A protein surface that mixes exposed aromatic rings with charged side chains poses a double problem: a binder must cover the rings with nonpolar groups while leaving the neighboring charges paired or in water. The target here, an MmcQ/YjbR family DNA-binding protein from Rhizobiaceae, presents such a surface. All structures and outcomes below come from a structure prediction model, and real binding may differ.

Target sequence: MRTEDLEKRALGLPGAVESAHFGKRDFRVGNRIFMSLPEAGRAVVKFTPDQQKLFLETEPGVCAAVPGGWGLKGWTSVYFADADEDIIGHVMDTAWRNVAPKTLIKTTAGD

Starting minibinder, 79 residues: QNEEIREAIEEIIELIIEIVEEARNSPGGRARLREIIRILRELVREVRESDDEEEVEDLLFLLAMALEEVLKELRAEAQ

The two are predicted to dock like this:
């Protein structure tokens, strides 16, 4: 999956906007980050710790906990270059739902 | 919680200390230190404009990722 495809998918999520902080790109909904691009080939998403455990078990070649205290809080690296696009979509949807305003989640429930 | 923000700040301070130490002995170190100053000024502005602890925690995470990259680059230049 190319970086451009990742970006297009992120911006296709309801209410998603791109921003940049500290010279790095990030993606937000409701002014909360759901994905960042700290370096080429690696995105980082915010999972709950329980979601992270599940993804690490089921997608160990794609997902890895960020080192240290950040990883313990659920921040998770996503290596998207060789990953299945459906897996990346699932990862993004999960992270987006964690921070999206509840009213926005309700309007997308029919999808 | 306040504890999670406190832990994030401690990790960031340790990253900054490592960057300063590496930059002292690096040919590109002064430019990297100017980059860190710009990043920290952006952090101060963003935190002052935020009214939500969760937004601040997000900002601190993004800051940590940017600082780790600066440290990585300093270490590569030292080789």
């Amino acid at each position: 999956m190319r970086t451009e495809d990742l970006e297009k998918r992120a911006l296709g999520l309801p209410g998603a906007v791109e921003s940049a902080h500290f010279g790095k790109r990030d993606f937000r909904v409701g002014n909360r980050i759901f994905m960042s691009l700290p370096e080429a080939g690696r995105a980082v998403v915010k999972f709950t710790p329980d979601q992270q455990k599940l993804f690490l078990e089921t997608e160990p070649g794609v997902c890895a906990a960020v080192p240290g205290g950040w990883g313990l809080k659920g921040w998770t690296s996503v290596y998207f270059a060789d990953a299945d696009e459906d897996i990346i979509g699932h990862v993004m949807d999960t992270a987006w739902r964690n921070v999206a305003p509840k009213t926005l989640i309700k309007t997308t429930a029919g999808d | 919680q306040n504890e999670e923000i406190r832990e994030a700040i401690e990790e960031i301070i340790e990253l900054i200390i490592e960057i300063v130490e590496e930059a002292r002995n690096s040919p590109g170190g002064r430019a990297r230190l100017r980059e860190i100053i710009r990043i920290l000024r952006e952090l101060v502005r963003e935190v002052r404009e935020s009214d939500d602890e969760e937004e601040v925690e997000d900002l601190l995470f993004l800051l940590a990722m940017a600082l780790e990259e600066v440290l990585k680059e300093l270490r590569a230049e030292a080789q």

The binder's third helix supplies most of the interface. Its Phe61 lies against target Val44, Trp70 and Trp75, its Leu62 against target His21, Phe22, Asp26 and Ile33, and its Glu54 and Asp58 pair with target Arg32. Helix 1 also reaches the target's Trp70 loop, and helix 2 the Phe22 loop. Each step mutates the current lead, the best binder so far.

Step 1 combines p.Glu4Asp and p.Asp58Leu, and the result scores far below the starting design. Binder Glu4 had contacted target Lys73, while Asp58 made a salt bridge with target Arg32 and a hydrogen bond to the Ile33 backbone. A leucine side chain can form neither bond, a plausible cost, but the variant cannot be placed reliably on the target and either mutation could be responsible. Both are discarded.

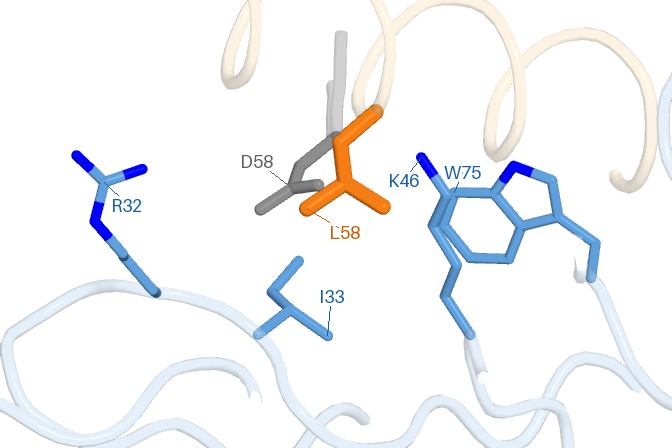
The p.Asp58Leu site with target Arg32, Ile33, Lys46 and Trp75, showing the old side chain in gray, the new in orange and target residues in blue. The close-ups each come from a single predicted structure, whose polar contacts are dashed; the text follows the consensus of the predictions, so the two can differ.

In step 2, p.Glu68Gln increases predicted affinity. The glutamate, on helix 3, had no steady partner, whereas glutamine brushes target Val66, Pro67 and Trp70. Binder Met65 also settles against target Val44, Val66 and Trp70, although binder Glu11 loses its hydrogen bond to that tryptophan. A neutral amide is probably easier than a carboxylate to hold beside this nonpolar patch. The variant becomes the current lead.

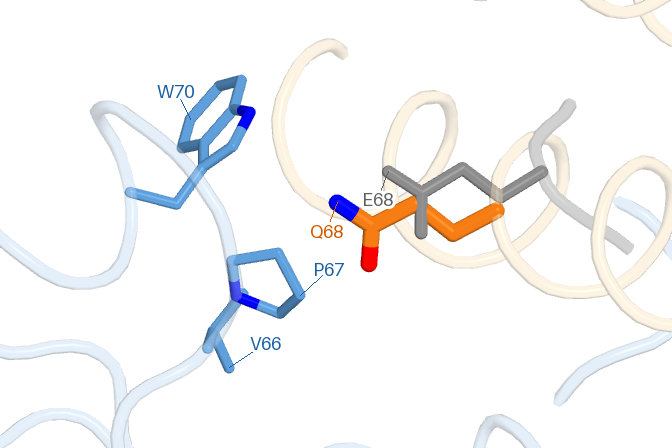
The p.Glu68Gln site beside target Val66, Pro67 and Trp70.

Step 3 introduces p.Phe61Met and p.Leu63Ala, leaving predicted binding about the same. Methionine keeps the contacts with target Trp70 and Trp75 but gives up Val44, and alanine still touches target Phe22 as leucine did. This suggests that neither an aromatic ring at 61 nor a long side chain at 63 is essential. The current lead is retained.

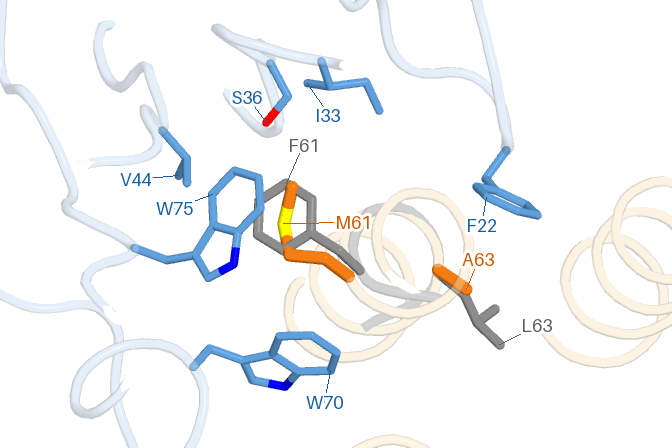
Mutations p.Phe61Met and p.Leu63Ala with target Phe22, Val44, Trp70 and Trp75.

With p.Leu62Arg, in step 4, predicted binding is far weaker. Leucine sat among target His21, Phe22, Asp26 and Ile33; the arginine variant has no dependable modelled position. Although the target aspartate might seem a natural partner, fitting a long, charged side chain between rings and an isoleucine probably costs more than a salt bridge could repay. Leu62 stays.

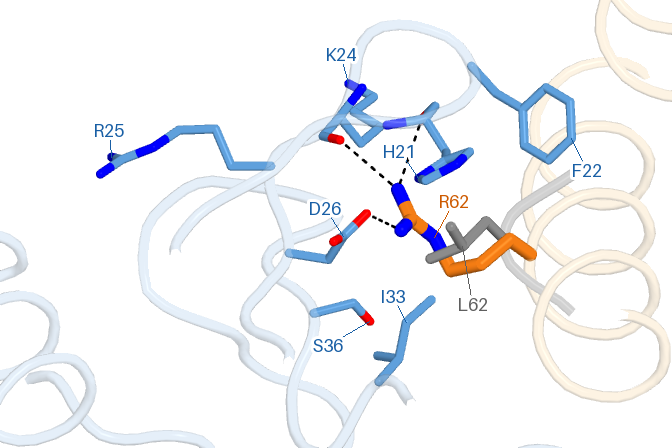
The p.Leu62Arg site among target His21, Phe22, Asp26 and Ile33.

Step 5, p.Met65His, is strongly disfavored by the calculation. Methionine lay across target Val44, Val66 and Trp70, but histidine finds no lasting contact. Further along the helix, binder Asp58 and Leu59 lose their packing against target Ile33 and Phe22, respectively. A flexible, nonpolar chain appears to fit this patch better than a rigid, polar ring, and methionine is kept.

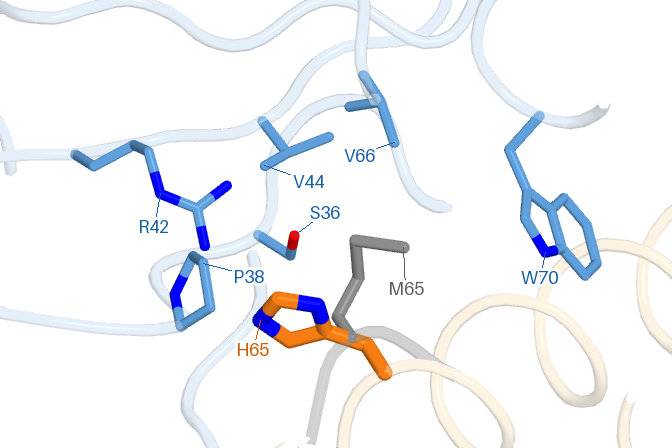
The p.Met65His site facing target Val44, Val66 and Trp70.

Step 6 reverses a charge on helix 1 with p.Glu11Lys, and predicted affinity decreases sharply. In the current lead, Glu11 hydrogen-bonds to the backbone of target Gly69 and rests on Trp70. Lysine preserves only the packing, and binder Asp58 also loses its bond to the target Ile33 backbone. The loop may need a hydrogen-bond acceptor here, which the lysine side chain cannot supply. The mutation is dropped.

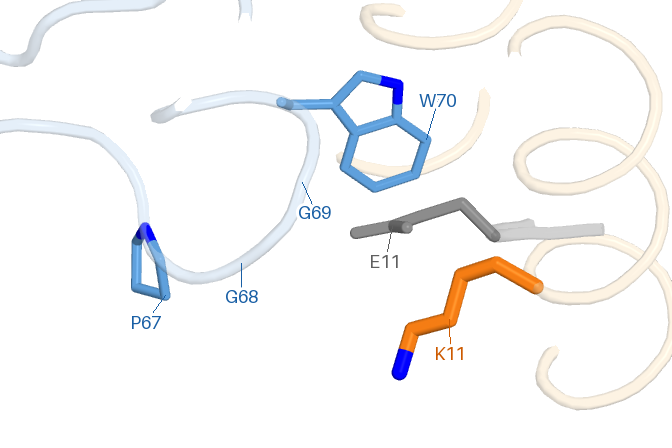
The p.Glu11Lys site by the target loop from Pro67 to Trp70.

In step 7, the pair p.Glu11Met and p.Glu55Asp scores below the current lead. Met11 touches target Gly69 and Trp70 without the backbone hydrogen bond, while binder position 55 exchanges a hydrogen bond with target Asn31 for a salt bridge with Arg28. The result again fits a preference for an acceptor at 11, though the two effects cannot be separated. Neither mutation is kept.

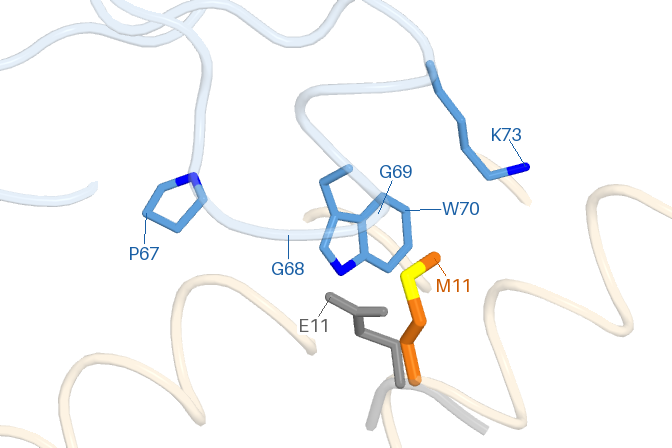
The p.Glu11Met site with target Gly69, Trp70 and Lys73.

Step 8 makes p.Glu42Trp and p.Glu55Ser, and predicted binding is much weaker. Glu42, on helix 2, had hydrogen-bonded to the backbone of target Phe22; tryptophan simply lies against His21 and Phe22. Ser55 loses target Asn31 and only grazes Arg32. The binder shifts, and its Asp58 leaves target Ile33. Added bulk at 42, lost reach at 55 or both may displace it, and the pair is rejected.

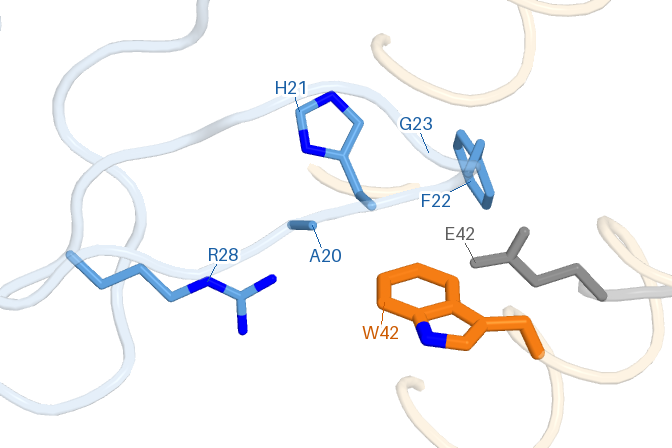
The p.Glu42Trp site near target His21, Phe22 and Arg28.

The mutations of step 9, p.Glu42Lys and p.Glu69Asp, greatly decrease predicted affinity. Lys42 still touches target Phe22 but lacks the backbone bond. Binder Glu69 had lain against target Pro38 and Glu39 and paired with Arg42, whereas the shorter aspartate turns to target Lys24. Binder Leu59 and Leu62 also lose some packing, so the disturbance may extend to the center of the interface. The current lead stands.

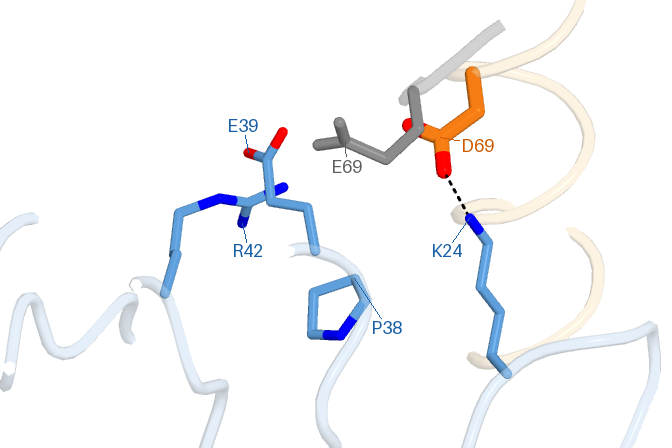
The p.Glu69Asp site with target Lys24, Pro38, Glu39 and Arg42.

Step 10 joins p.Leu59Val to p.Phe61Leu, a combination the calculation strongly disfavors. Val59 retains target Phe22 but no longer reaches His21, and Leu61 retains target Trp70 and Trp75 but misses Val44. Shrinking two nearby side chains at once may leave helix 3 too loosely packed against the target. This variant is set aside.

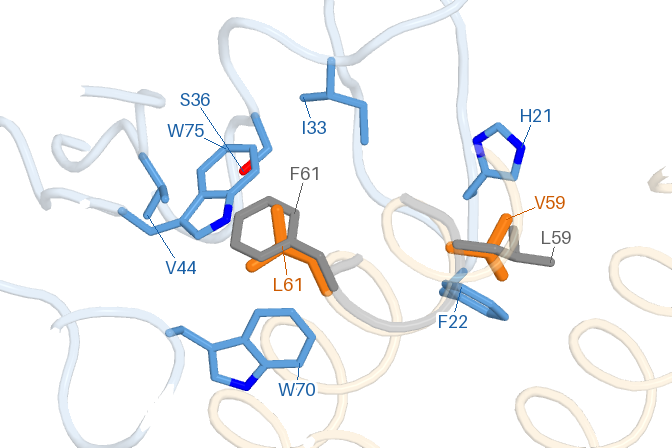
Mutations p.Phe61Leu and p.Leu59Val with target His21, Phe22, Val44, Trp70 and Trp75.

Step 11 joins p.Phe61Leu to p.Glu69Val, and predicted binding is stronger. Leu61 trades target Val44 for Ile33 while keeping both tryptophans. Val69 gives up the salt bridge to target Arg42 but still covers Pro38 and Glu39, now without placing one negative charge beside another. Binder Glu57 also gains a salt bridge to target Arg32. Relief of repulsion may contribute, and the pair becomes the current lead. Since leucine at 61 is acceptable here, the loss in step 10 probably involved Val59, alone or in combination.

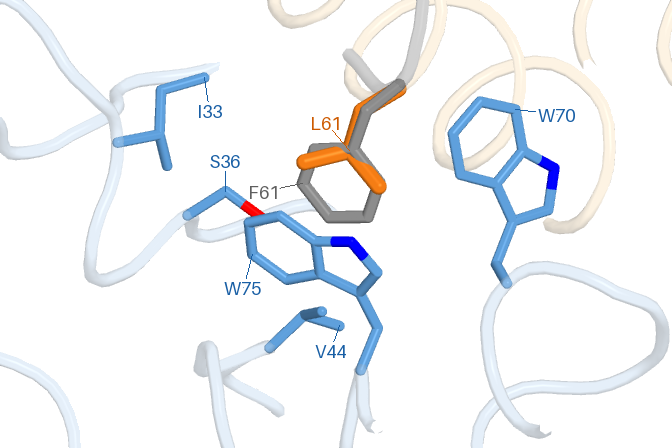
The p.Phe61Leu site among target Ile33, Val44, Trp70 and Trp75.

With p.Leu61Tyr and p.Gln68Val, step 12 scores far below the current lead. Tyrosine contacts target Val44, Trp70 and Trp75 and adds a hydrogen bond to Ser36. Valine, however, loses glutamine's light contact with target Val66, Pro67 and Trp70, and the salt bridge from binder Glu57 disappears. The cost may lie in burying a hydroxyl or in removing the amide; either way, a new hydrogen bond does not guarantee a gain. Both mutations are discarded.

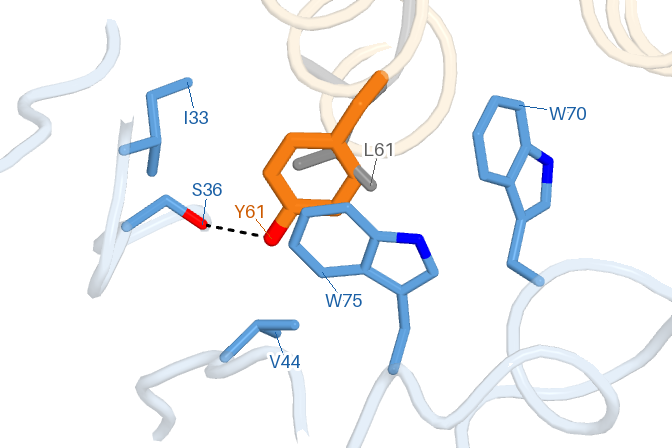
The p.Leu61Tyr site with target Ser36, Val44, Trp70 and Trp75.

In step 13, p.Leu63Ala together with p.Ala64Thr is favored by the calculation. Ala63 maintains contact with target Phe22. Thr64 rests against target Trp70 as alanine did and also hydrogen-bonds to it. Elsewhere, binder Glu57 loses its salt bridge, and target Ile33 loses its bond from binder Asp58 and its contact with Leu61. Because Ala63 was part of a neutral pair in step 3, threonine is the likelier contributor, but it is not tested alone. Both mutations enter the current lead.

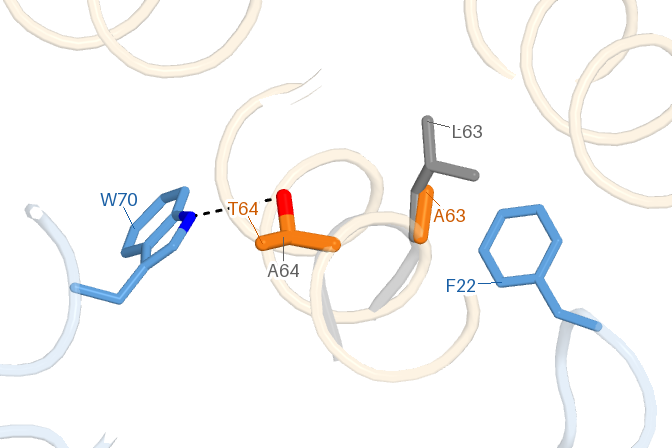
Mutations p.Ala64Thr and p.Leu63Ala beside target Trp70 and Phe22.

Step 14 trims two side chains with p.Ile16Val and p.Leu74Ala, and predicted affinity is essentially unchanged. These positions, on helices 1 and 3, have no persistent contact with the target before or after, which is consistent with the result. Neither mutation is carried forward.

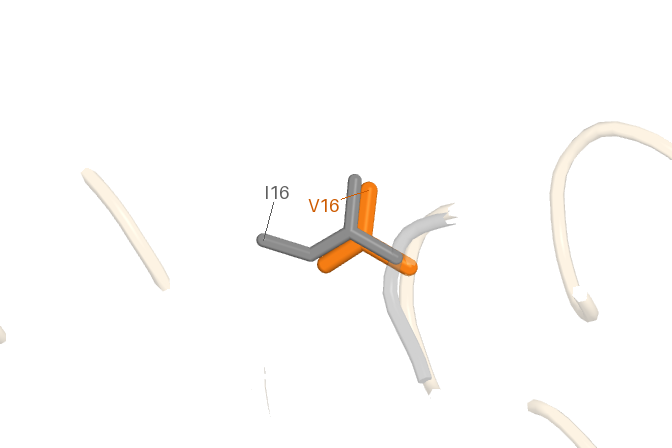
The p.Ile16Val site, with no target residue near enough to be drawn.

Step 15, p.Glu42Ser, scores about level with the current lead. Serine stays against target Phe22 but does not make glutamate's backbone hydrogen bond. That bond therefore seems dispensable, and the losses in steps 8 and 9 more likely reflect the bulk or charge introduced at 42, or the accompanying mutations. Glu42 remains.

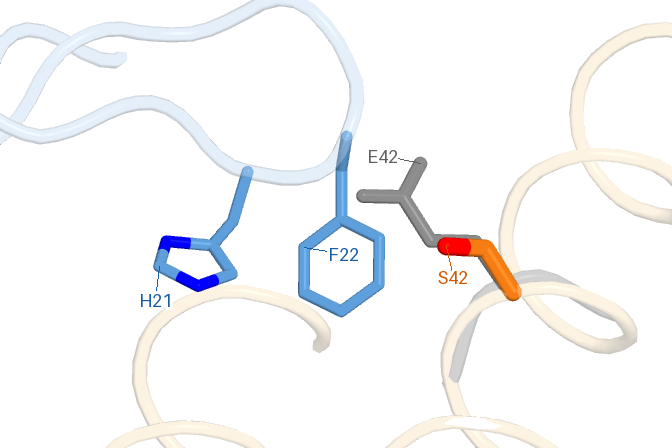
The p.Glu42Ser site next to target His21 and Phe22.

In step 16, p.Leu40Val and p.Leu62Met make little difference to predicted binding. Binder position 40 has no steady target contact with either side chain. Met62 keeps target Phe22, Asp26 and Ile33, and exchanges His21 for Lys24 and Ser36. Set beside the arginine of step 4, this suggests that the site accepts a change of shape if the side chain stays nonpolar. The current lead is unchanged.

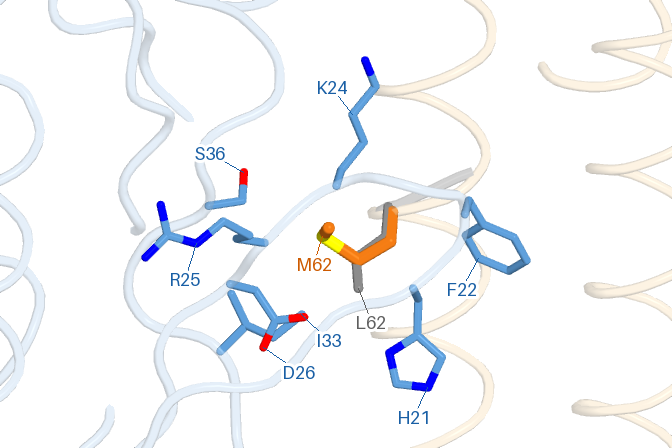
The p.Leu62Met site among target His21, Phe22, Lys24, Asp26, Ile33 and Ser36.

The best design overall is that of step 13, carrying p.Phe61Leu, p.Leu63Ala, p.Ala64Thr, p.Glu68Gln and p.Glu69Val, all on helix 3. It scores far above the starting design, and its interface is predicted with confidence.

Final sequence: QNEEIREAIEEIIELIIEIVEEARNSPGGRARLREIIRILRELVREVRESDDEEEVEDLLLLATMALQVVLKELRAEAQ

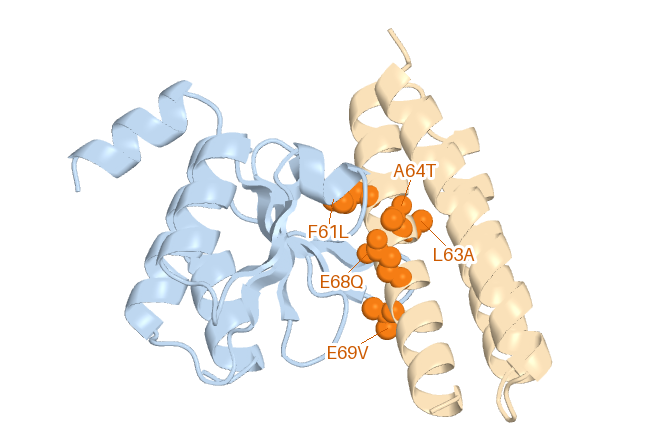
The whole final complex, with the target in pale blue, the binder in pale orange and side chains that differ from the start as orange spheres.

Against this target, the predictions favor a largely nonpolar face on helix 3. They support leucine or methionine at binder position 62 against target Phe22 and Ile33, methionine at 65 against target Val44 and Val66, and probably leucine at 59 to reach target His21. Position 61, beside the target's tryptophans, accepts leucine, phenylalanine or methionine in suitable combinations, and alanine suffices at 63.

Around that face, the favored design places uncharged groups: threonine at 64 bonded to target Trp70, glutamine at 68, now bonded to the backbone of target Pro67, and valine at 69 beside target Glu39. It keeps acids where they have partners, notably binder Glu11 at the backbone of target Gly69, and binder Glu54 and Asp58 at target Arg32. The predictions argue most clearly against arginine at 62, histidine at 65 and lysine at 11. Paired mutations add more tentative warnings against removing the acid at 58, shortening 55 or 59, and placing a bulky or positive side chain at 42.